The target is the ribonuclease P/MRP protein subunit POP5, from Chlamydomonadales.

Target sequence: MVRLKNRYLLLEISWKDGKLDESYNDNVLLQALRDSVALNFGDFGLGSNLSSLQVKYYSPYTDVGIVRCATAEHERVVAALALMTDVRQRPAAVRVLRVAGTLATCKEAAVARSAEKLLRTRLGRQHQANAEQLHQQVSALEL

Starting minibinder: MKFEDFSKEIKEKLFKKFPGFRRLYEKAKAEGRPFDSEYLREKLKEMSPTDRLAFLVFMEILSVD

In silico complex, binder last:
Amino acid sequence: MVRLKNRYLLLEISWKDGKLDESYNDNVLLQALRDSVALNFGDFGLGSNLSSLQVKYYSPYTDVGIVRCATAEHERVVAALALMTDVRQRPAAVRVLRVAGTLATCKEAAVARSAEKLLRTRLGRQHQANAEQLHQQVSALEL
Amino acid sequence: MKFEDFSKEIKEKLFKKFPGFRRLYEKAKAEGRPFDSEYLREKLKEMSPTDRLAFLVFMEILSVD
């Protein structure tokens, strides 16, 4: 028996300036999404929808993210994402690539999309990564 | 979620796109070691910068709970 209380949204941010900014994370995206919900659906709508609204994942290296929301509210959250014009006043567009019923399915889609993006931007971002920085970040994942 | 939990199709797609991961996967099997984040961290210096970034991104996604 499947209990689909939540939906998982695979999303992608397109920055107008096209630049990598490692200061962008799940908390920054969550706040921008909350602001969009409030702007487009009112503060009461925001309060009603926030009990299960979470950014489960975001990487500034791929601009791929995963959002969890209540099934009943997922269409409003998709709309709020689509209506965003910036994150923290940095011009951006957000696309929802997939709506999944389970986190596992969304994670597989995120891996596939991330792989495509890493190959597409390989030369353009290769010089920004270094072994020491990646080692520190990998070590933090185990904590 | 572990790498082994991904579908066979996704795993083969990743190995095709990132042959450095396939090489390390086969090396881990030859050494009798699990192909996990600990093994890959030990092998960071053998990875290209692109492979290291891919490792970081994939492990972050796999760790989502």

Every structure here, and every verdict on whether a change helps, harms or preserves binding, is computed rather than measured.

## Step 1: Positions 50, 55 and 64

We begin with three binder substitutions, Thr50Ser, Phe55Trp and Val64Asp. Checked in silico, they look like a major downgrade from the parent, our name for the best design so far.

Binder Val64, in the tail, nestles against target Lys56, Tyr57, Leu103 and Lys107. Aspartate trades that packing for a salt bridge to Lys107, and neighbouring binder Asp65 loses its backbone hydrogen bond to Lys56. Trp55 also lets go of target Val138. The disturbed tail is a plausible culprit, though we cannot separate the three changes. We keep the starting design.

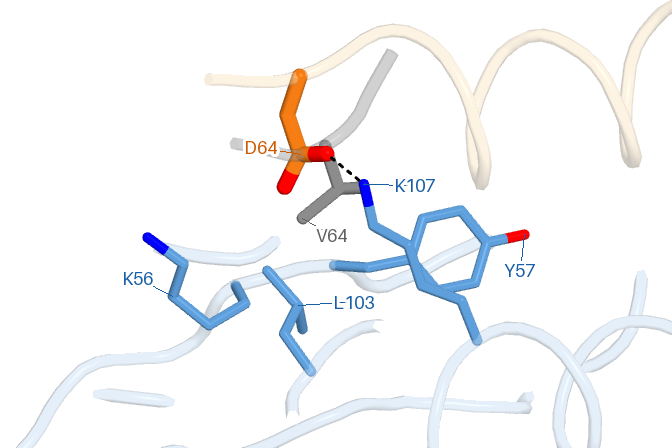
Val64Asp beside target Lys56, Tyr57, Leu103 and Lys107, with the old side chain gray, the new one orange and target residues blue. Here and below, any dashes link polar atoms that lie close in one sampled model; the text counts only contacts that most of the models share.

## Step 2: Position 58

With Phe58Tyr installed, the design is predicted to be a far inferior binder. Phe58, on the binder's fourth helix, lies against target Val111 and Ala115, and tyrosine keeps only Val111. A new contact between binder Ser37 and target Leu143 does not compensate. We have added just a hydroxyl, so this nonpolar patch probably lacks either room or a hydrogen-bond partner for it.

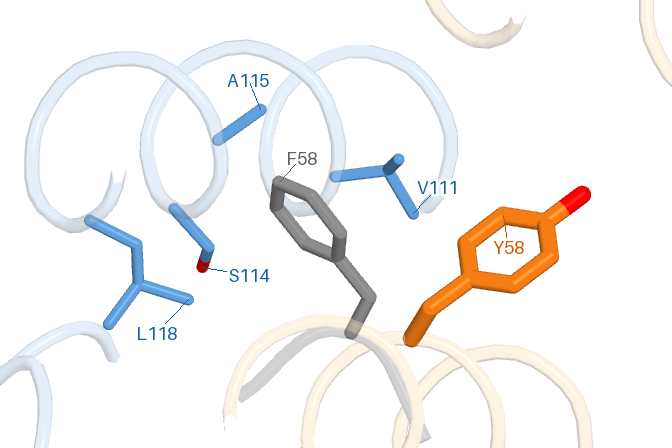
Phe58Tyr beside target Val111, Ser114, Ala115 and Leu118.

## Step 3: Position 61

The Ile61Trp variant's modelled grip on the target is far looser than before. Binder Ile61 sits among target Tyr57, Lys107, Ala110 and Val111, where a strand meets a helix. With tryptophan, the binder cannot be placed reliably, so we have no new contacts to read. The indole ring may simply be too large for that space.

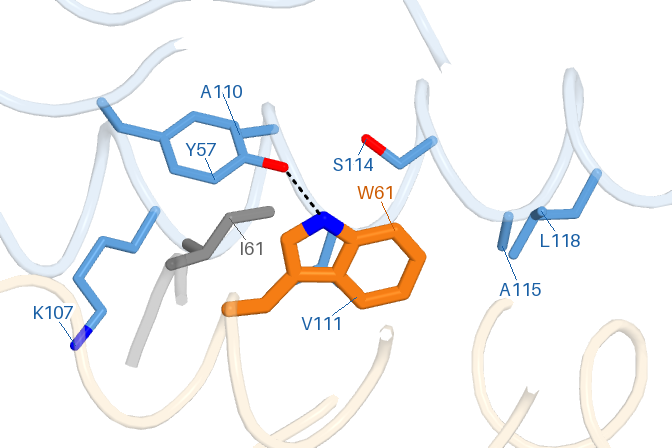
Ile61Trp with target residues including Tyr57, Lys107, Ala110 and Val111.

## Step 4: Positions 17, 18 and 50

The model suggests that Lys17Arg, Phe18Ala and Thr50Phe leave affinity lower than before. Binder Arg17 adds a contact with target Ala115, and Phe50 reaches target Leu118 and Arg122. But trimming binder Phe18 to alanine removes the ring that covered target Ala115 and Leu119. That loss may outweigh the gains.

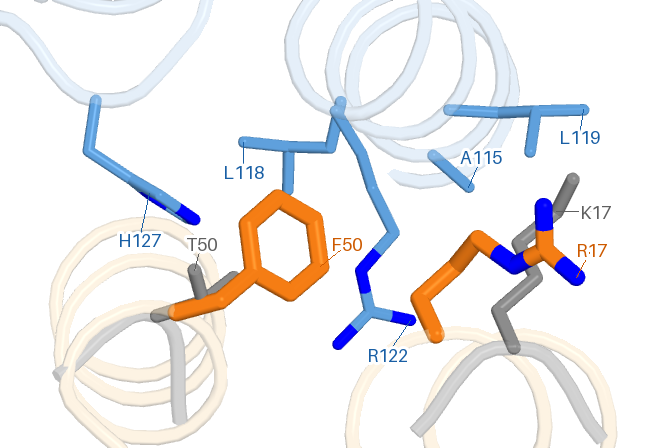
Lys17Arg and Thr50Phe near target Ala115, Leu118, Leu119 and Arg122, with the old binder laid onto the new pose.

## Step 5: Positions 44, 52 and 56

Provided Leu44Phe, Arg52Glu and Leu56Met are present, the binder's hold is expected to loosen. Binder residue 44 moves from target His135 to Val138, while Glu52 hydrogen-bonds to that histidine. Met56 keeps the leucine's contacts with target Leu134 and Val138 and adds Tyr61. These contacts look reasonable and do not explain the decline.

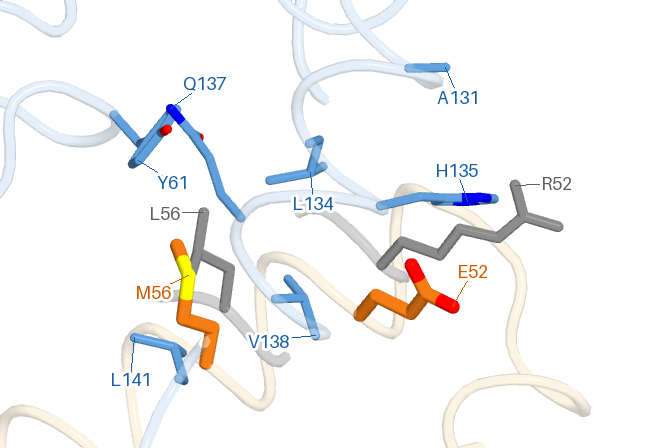
Leu56Met and Arg52Glu near target Tyr61, Leu134, His135 and Val138.

## Step 6: Positions 17, 41 and 54

Next come Lys17Asn, Arg41Lys and Ala54Met, which in silico look like an upgrade. Binder Asn17 stays against target Leu119 and adds a backbone hydrogen bond to Arg122. Lys41 forms a salt bridge with target Glu142, which the arginine only grazed. And where Ala54 hardly reached target Leu118, methionine stretches across Ser114, Ala115 and Leu118.

Nearby, binder Val57 and Phe58 give up some packing, while Ile61 gains a backbone hydrogen bond to target Lys107. Filling space and pairing charges could both help, but the credit belongs to the trio, which we carry forward as the new parent.

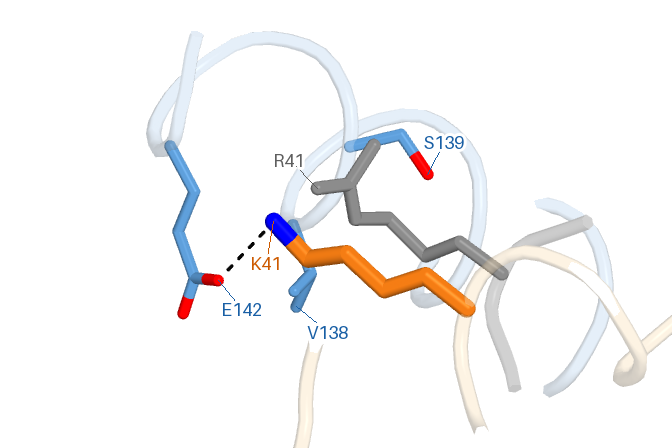
Arg41Lys beside target Val138, Ser139 and Glu142.

## Step 7: Positions 14, 49 and 52

With Leu14Phe, Pro49Ile and Arg52Lys installed, the prediction is an inferior binder. Ile49 picks up target Gln126 and Ala131, and Lys52 engages target Leu134 and His135. However, Phe14 only brushes target Val111, where leucine was well seated, and binder Ile61 loses its new hydrogen bond. Extra contact at one edge may not repay a poorer fit around Val111.

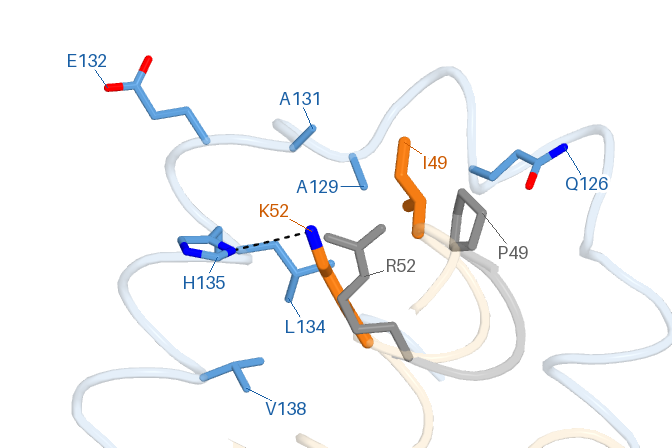
Pro49Ile and Arg52Lys near target Gln126, Ala131, Leu134 and His135.

## Step 8: Position 10

The Ile10Asp variant's computed grip is looser than the parent's. Ile10, on the binder's first helix, rests on target Ala112, whereas aspartate finds no lasting partner. The binder shifts, its Met1 and Phe6 leaving target Ala104, Lys107 and Glu108 as its Asn17 gains Val111 and Ala115. We seem to have exchanged a hydrophobic contact for an unpaired charge.

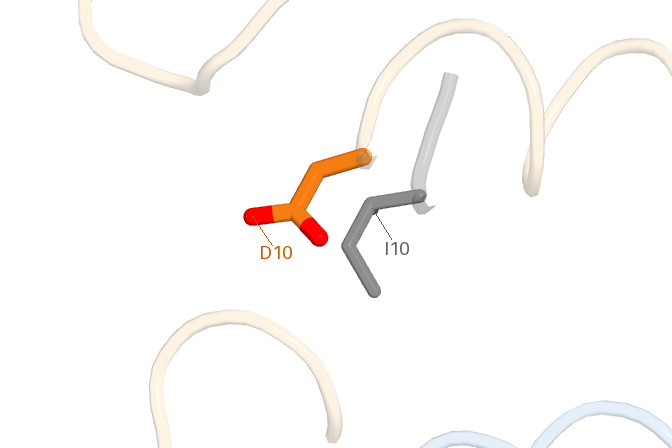
Ile10Asp, with the old binder laid onto the new pose and no target residue close enough to draw.

## Step 9: Positions 5, 17 and 52

According to the model, Asp5Glu, Asn17Ile and Arg52Val lower affinity. Binder residue 5 remains peripheral, and Val52 finds target Leu134. Ile17 lies on target Ala115 and Leu119 but lacks the backbone hydrogen bond to Arg122. The bond from binder Ile61 to target Lys107 goes too, so the added hydrophobic contact perhaps fails to cover the polar losses.

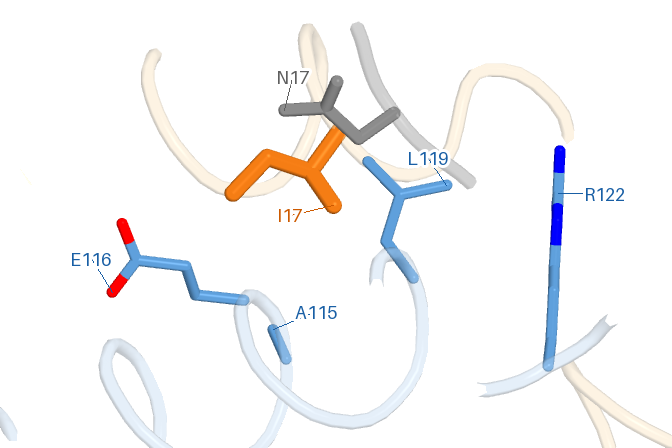
Asn17Ile beside target Ala115, Glu116, Leu119 and Arg122.

## Step 10: Positions 53, 56 and 64

Once Leu53Glu, Leu56Pro and Val64Ala are present, the predicted hold loosens sharply. Binder residue 53 abandons target Tyr61, Leu118 and Ala131 for a salt bridge with Arg125. Pro56 loses target Leu134 and His135, and proline, lacking an amide hydrogen, tends to disrupt helices. Ala64 keeps the backbone hydrogen bond to target Lys107 but none of valine's packing. Any of these could be costly.

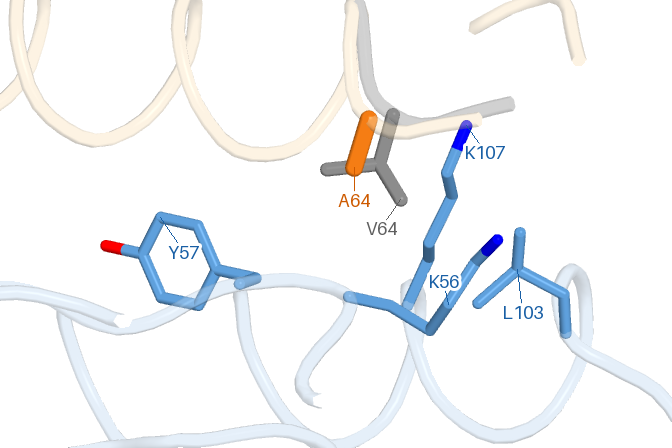
Val64Ala beside target Lys56, Tyr57, Leu103 and Lys107.

## Step 11: Position 13

Checked in silico, Lys13Ile looks like a wash. The binder's lysine only skims target Ala112 and Glu116. Isoleucine instead meets target Leu134, and binder Glu9 reaches target Leu141. These new contacts bring no clear net benefit, and the parent remains the design from step 6.

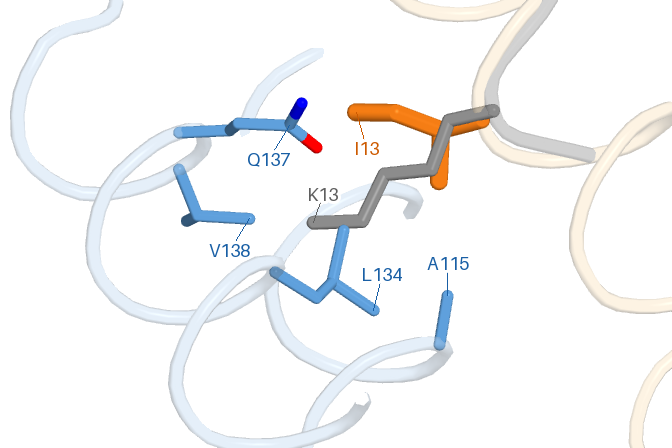
Lys13Ile with target Ala115, Leu134, Gln137 and Val138, the old binder laid onto the new pose.

## Step 12: Positions 10, 44 and 52

With Ile10Glu, Leu44Val and Arg52Lys in place, the design is expected to prove an inferior binder. Val44 moves from target His135 to Val138, and Lys52 settles against target Leu134 and His135. Glu10 loses target Ala112 without finding a replacement. The pose shifts, and binder Met1 and Phe6 shed contacts, although Lys13 gains a salt bridge to target Glu108. As in step 8, an acid without a partner may contribute.

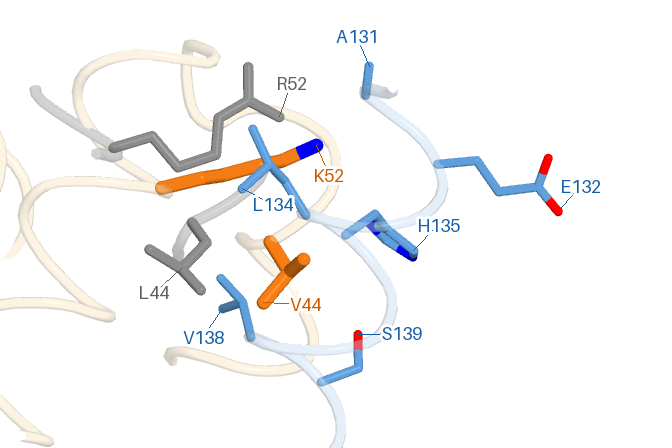
Arg52Lys and Leu44Val near target Leu134, His135 and Val138.

## Step 13: Positions 18, 44 and 58

The variant carrying Phe18Val, Leu44Ile and Phe58Ile has a looser predicted grip. All three binder positions withdraw: residue 18 from target Ala115 and Leu119, residue 44 from His135, and residue 58 almost entirely from Val111. The binder also shifts, bringing its Glu9 near the like charge of target Glu108. These beta-branched side chains probably cannot reproduce the reach of the originals.

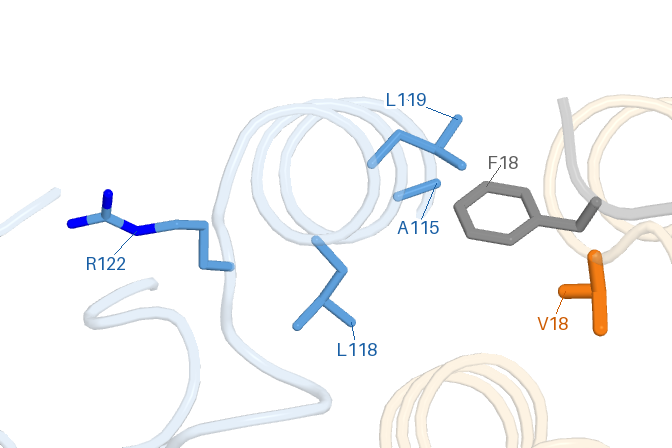
Phe18Val beside target Ala115, Leu118, Leu119 and Arg122.

## Step 14: Positions 7, 53 and 64

The model suggests that Ser7Met, Leu53Glu and Val64Gly leave affinity far lower. In the parent, Ser7 makes a backbone hydrogen bond to target Glu108, while Leu53 and Val64 supply hydrophobic packing toward opposite ends of the fourth helix. The variant has no trustworthy pose, so we can only infer that losing those two side chains hurts, echoing step 10.

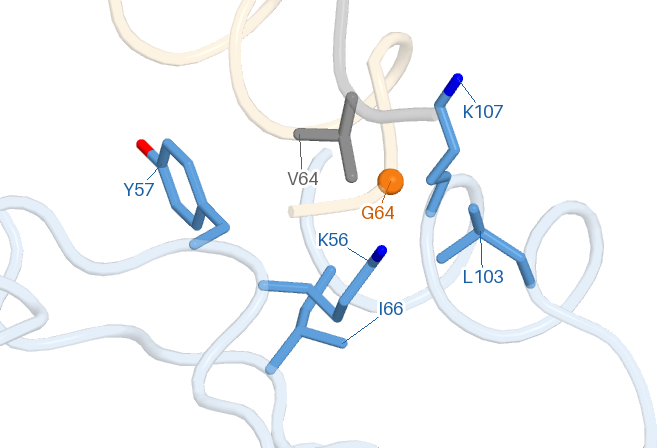
Val64Gly near target Lys56, Tyr57, Leu103 and Lys107, with the variant laid onto the parent's pose.

## Step 15: Position 18

Provided Phe18Arg is present, the binder's hold is predicted to loosen. Arginine hydrogen-bonds to the backbone of target Ala115 but gives up the ring's packing against Ala115 and Leu119. Contacts gained near the target's C-terminus do not rescue it. This single substitution supports what alanine and valine suggested: in this parent, position 18 seems to need a large hydrophobic group.

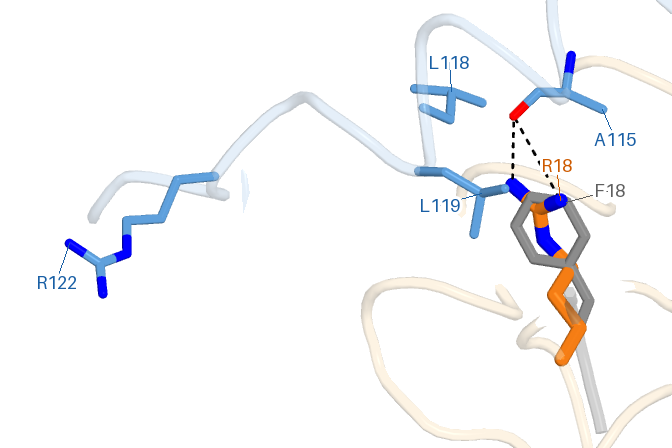
Phe18Arg beside target Ala115, Leu118, Leu119 and Arg122.

## Step 16: Positions 1, 49 and 61

Met1Trp, Pro49Lys and Ile61Met, checked in silico, look like a severe downgrade. In the parent, Met1 touches target Ala104 and Lys107, Pro49 is marginal, and Ile61 fills its niche beside target Tyr57. No dependable arrangement emerges for the variant. Step 3 makes position 61 a suspect, although methionine is not tested alone there.

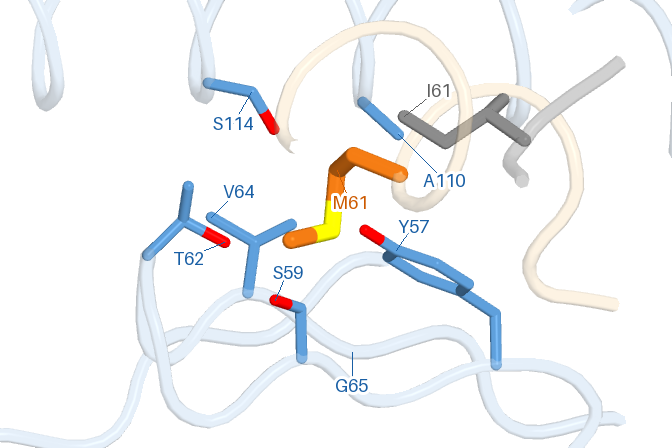
Ile61Met near target Tyr57, Ala110 and Ser114, with the variant laid onto the parent's pose.

## Step 17: Position 61

With Ile61Asp installed, the prediction is a far inferior binder. Again the pose is too uncertain to interpret. Aspartate would put a short, charged group where isoleucine meets target Tyr57, Ala110 and Val111. Taken with tryptophan and methionine, this suggests a site that selects for both shape and hydrophobicity.

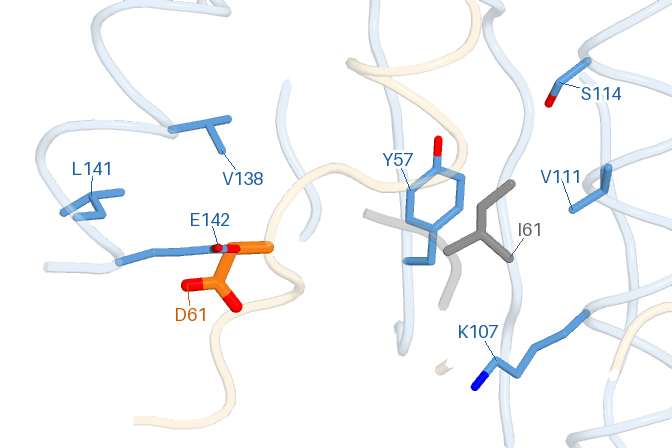
Ile61Asp near target Tyr57, Lys107 and Val111, with the variant laid onto the parent's pose.

## Step 18: Positions 10, 13 and 44

Combine Ile10Glu, Lys13Ile and Leu44Val, and the modelled grip is tighter than before. The pose shifts, with binder Glu10 forming a salt bridge to target Lys107 and Ile13 lying against target Glu108 and Val111. Binder Leu53 and Met54 gain target Leu134 and Leu119, respectively. Meanwhile Val44 leaves the interface, and binder Met1 and Phe6 lose contacts.

Notice that we have met all three substitutions already. Lys13Ile alone is neutral, and the other two fare worse alongside Arg52Lys. Perhaps Ile13 supports a pose in which the glutamate can find a partner. This combination becomes the parent.

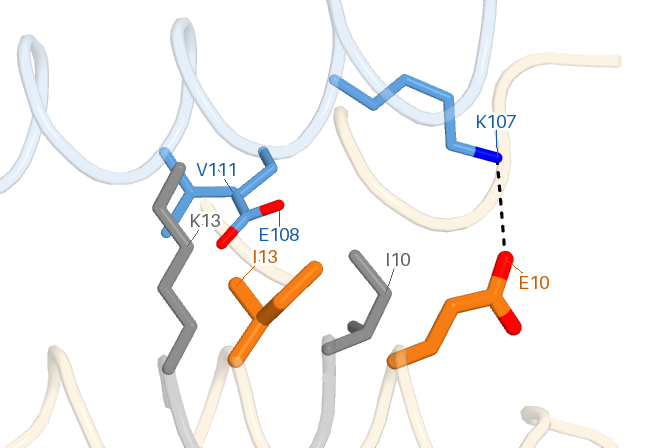
Ile10Glu and Lys13Ile beside target Lys107, Glu108 and Val111, with the old binder laid onto the new pose.

## Step 19: Position 50

The model suggests that Thr50Glu leaves affinity higher than before. Binder Thr50 hydrogen-bonds to target His127 in the parent, while glutamate makes no persistent contact, so the contacts do not explain the gain. Longer-range attraction to target Arg122 and Arg125 is one possibility. We keep the substitution.

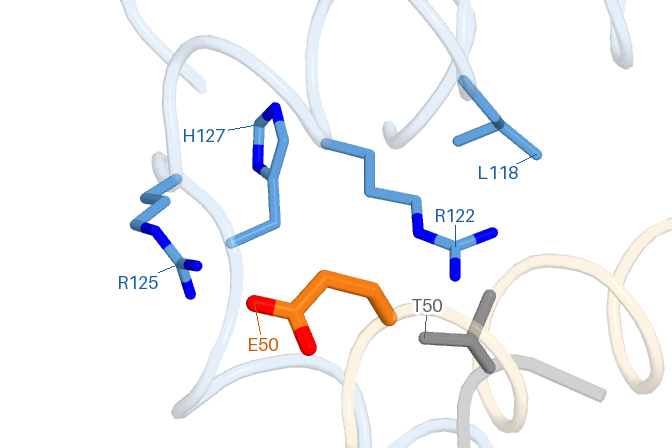
Thr50Glu near target Leu118, Arg122, Arg125 and His127.

## What this target wants

The design from step 19 is the best overall, predicted to bind far better than the start, with a confidently modelled interface. It carries Ile10Glu, Lys13Ile, Lys17Asn, Arg41Lys, Leu44Val, Thr50Glu and Ala54Met.

Final sequence: MKFEDFSKEEKEILFKNFPGFRRLYEKAKAEGRPFDSEYLKEKVKEMSPEDRLMFLVFMEILSVD

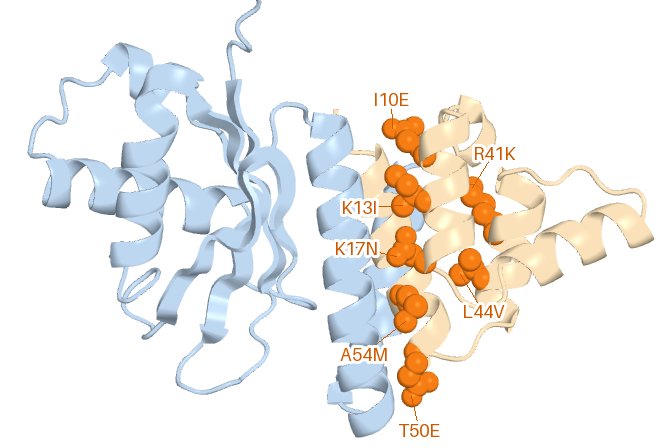
The final complex, with the target pale blue, the binder pale orange and side chains that differ from the start as orange spheres.

The predictions favor a closely fitted hydrophobic face along the binder's fourth helix and tail. That means isoleucine at 61 against target Tyr57, Ala110 and Val111, phenylalanine at 58 over target Val111 and Ala115, and probably valine at 64 beside target Leu103. Binder Leu53, Met54, Leu56 and Val57 extend this face across target Leu118 and toward Val138, while backbone hydrogen bonds tie the binder's C-terminal end to target Lys56 and Lys107.

Around that core, they favor glutamate at binder position 50, and two sets that succeed as groups: Asn17 and Lys41 with the long, nonpolar Met54, and acidic Glu10 with hydrophobic Ile13 and Val44. Individual contacts can change along the way, since Lys41 ends up engaging target Leu143 rather than Glu142.

They argue against bulk or charge at binder position 61, a hydroxyl on the ring at 58 and, less directly, charged or smaller replacements at 53 and 64 or proline at 56. Phe18 is also safest retained, although it makes no steady contact in the final pose. Above all, they discourage giving up well-fitted hydrophobic packing in the core to gain a salt bridge.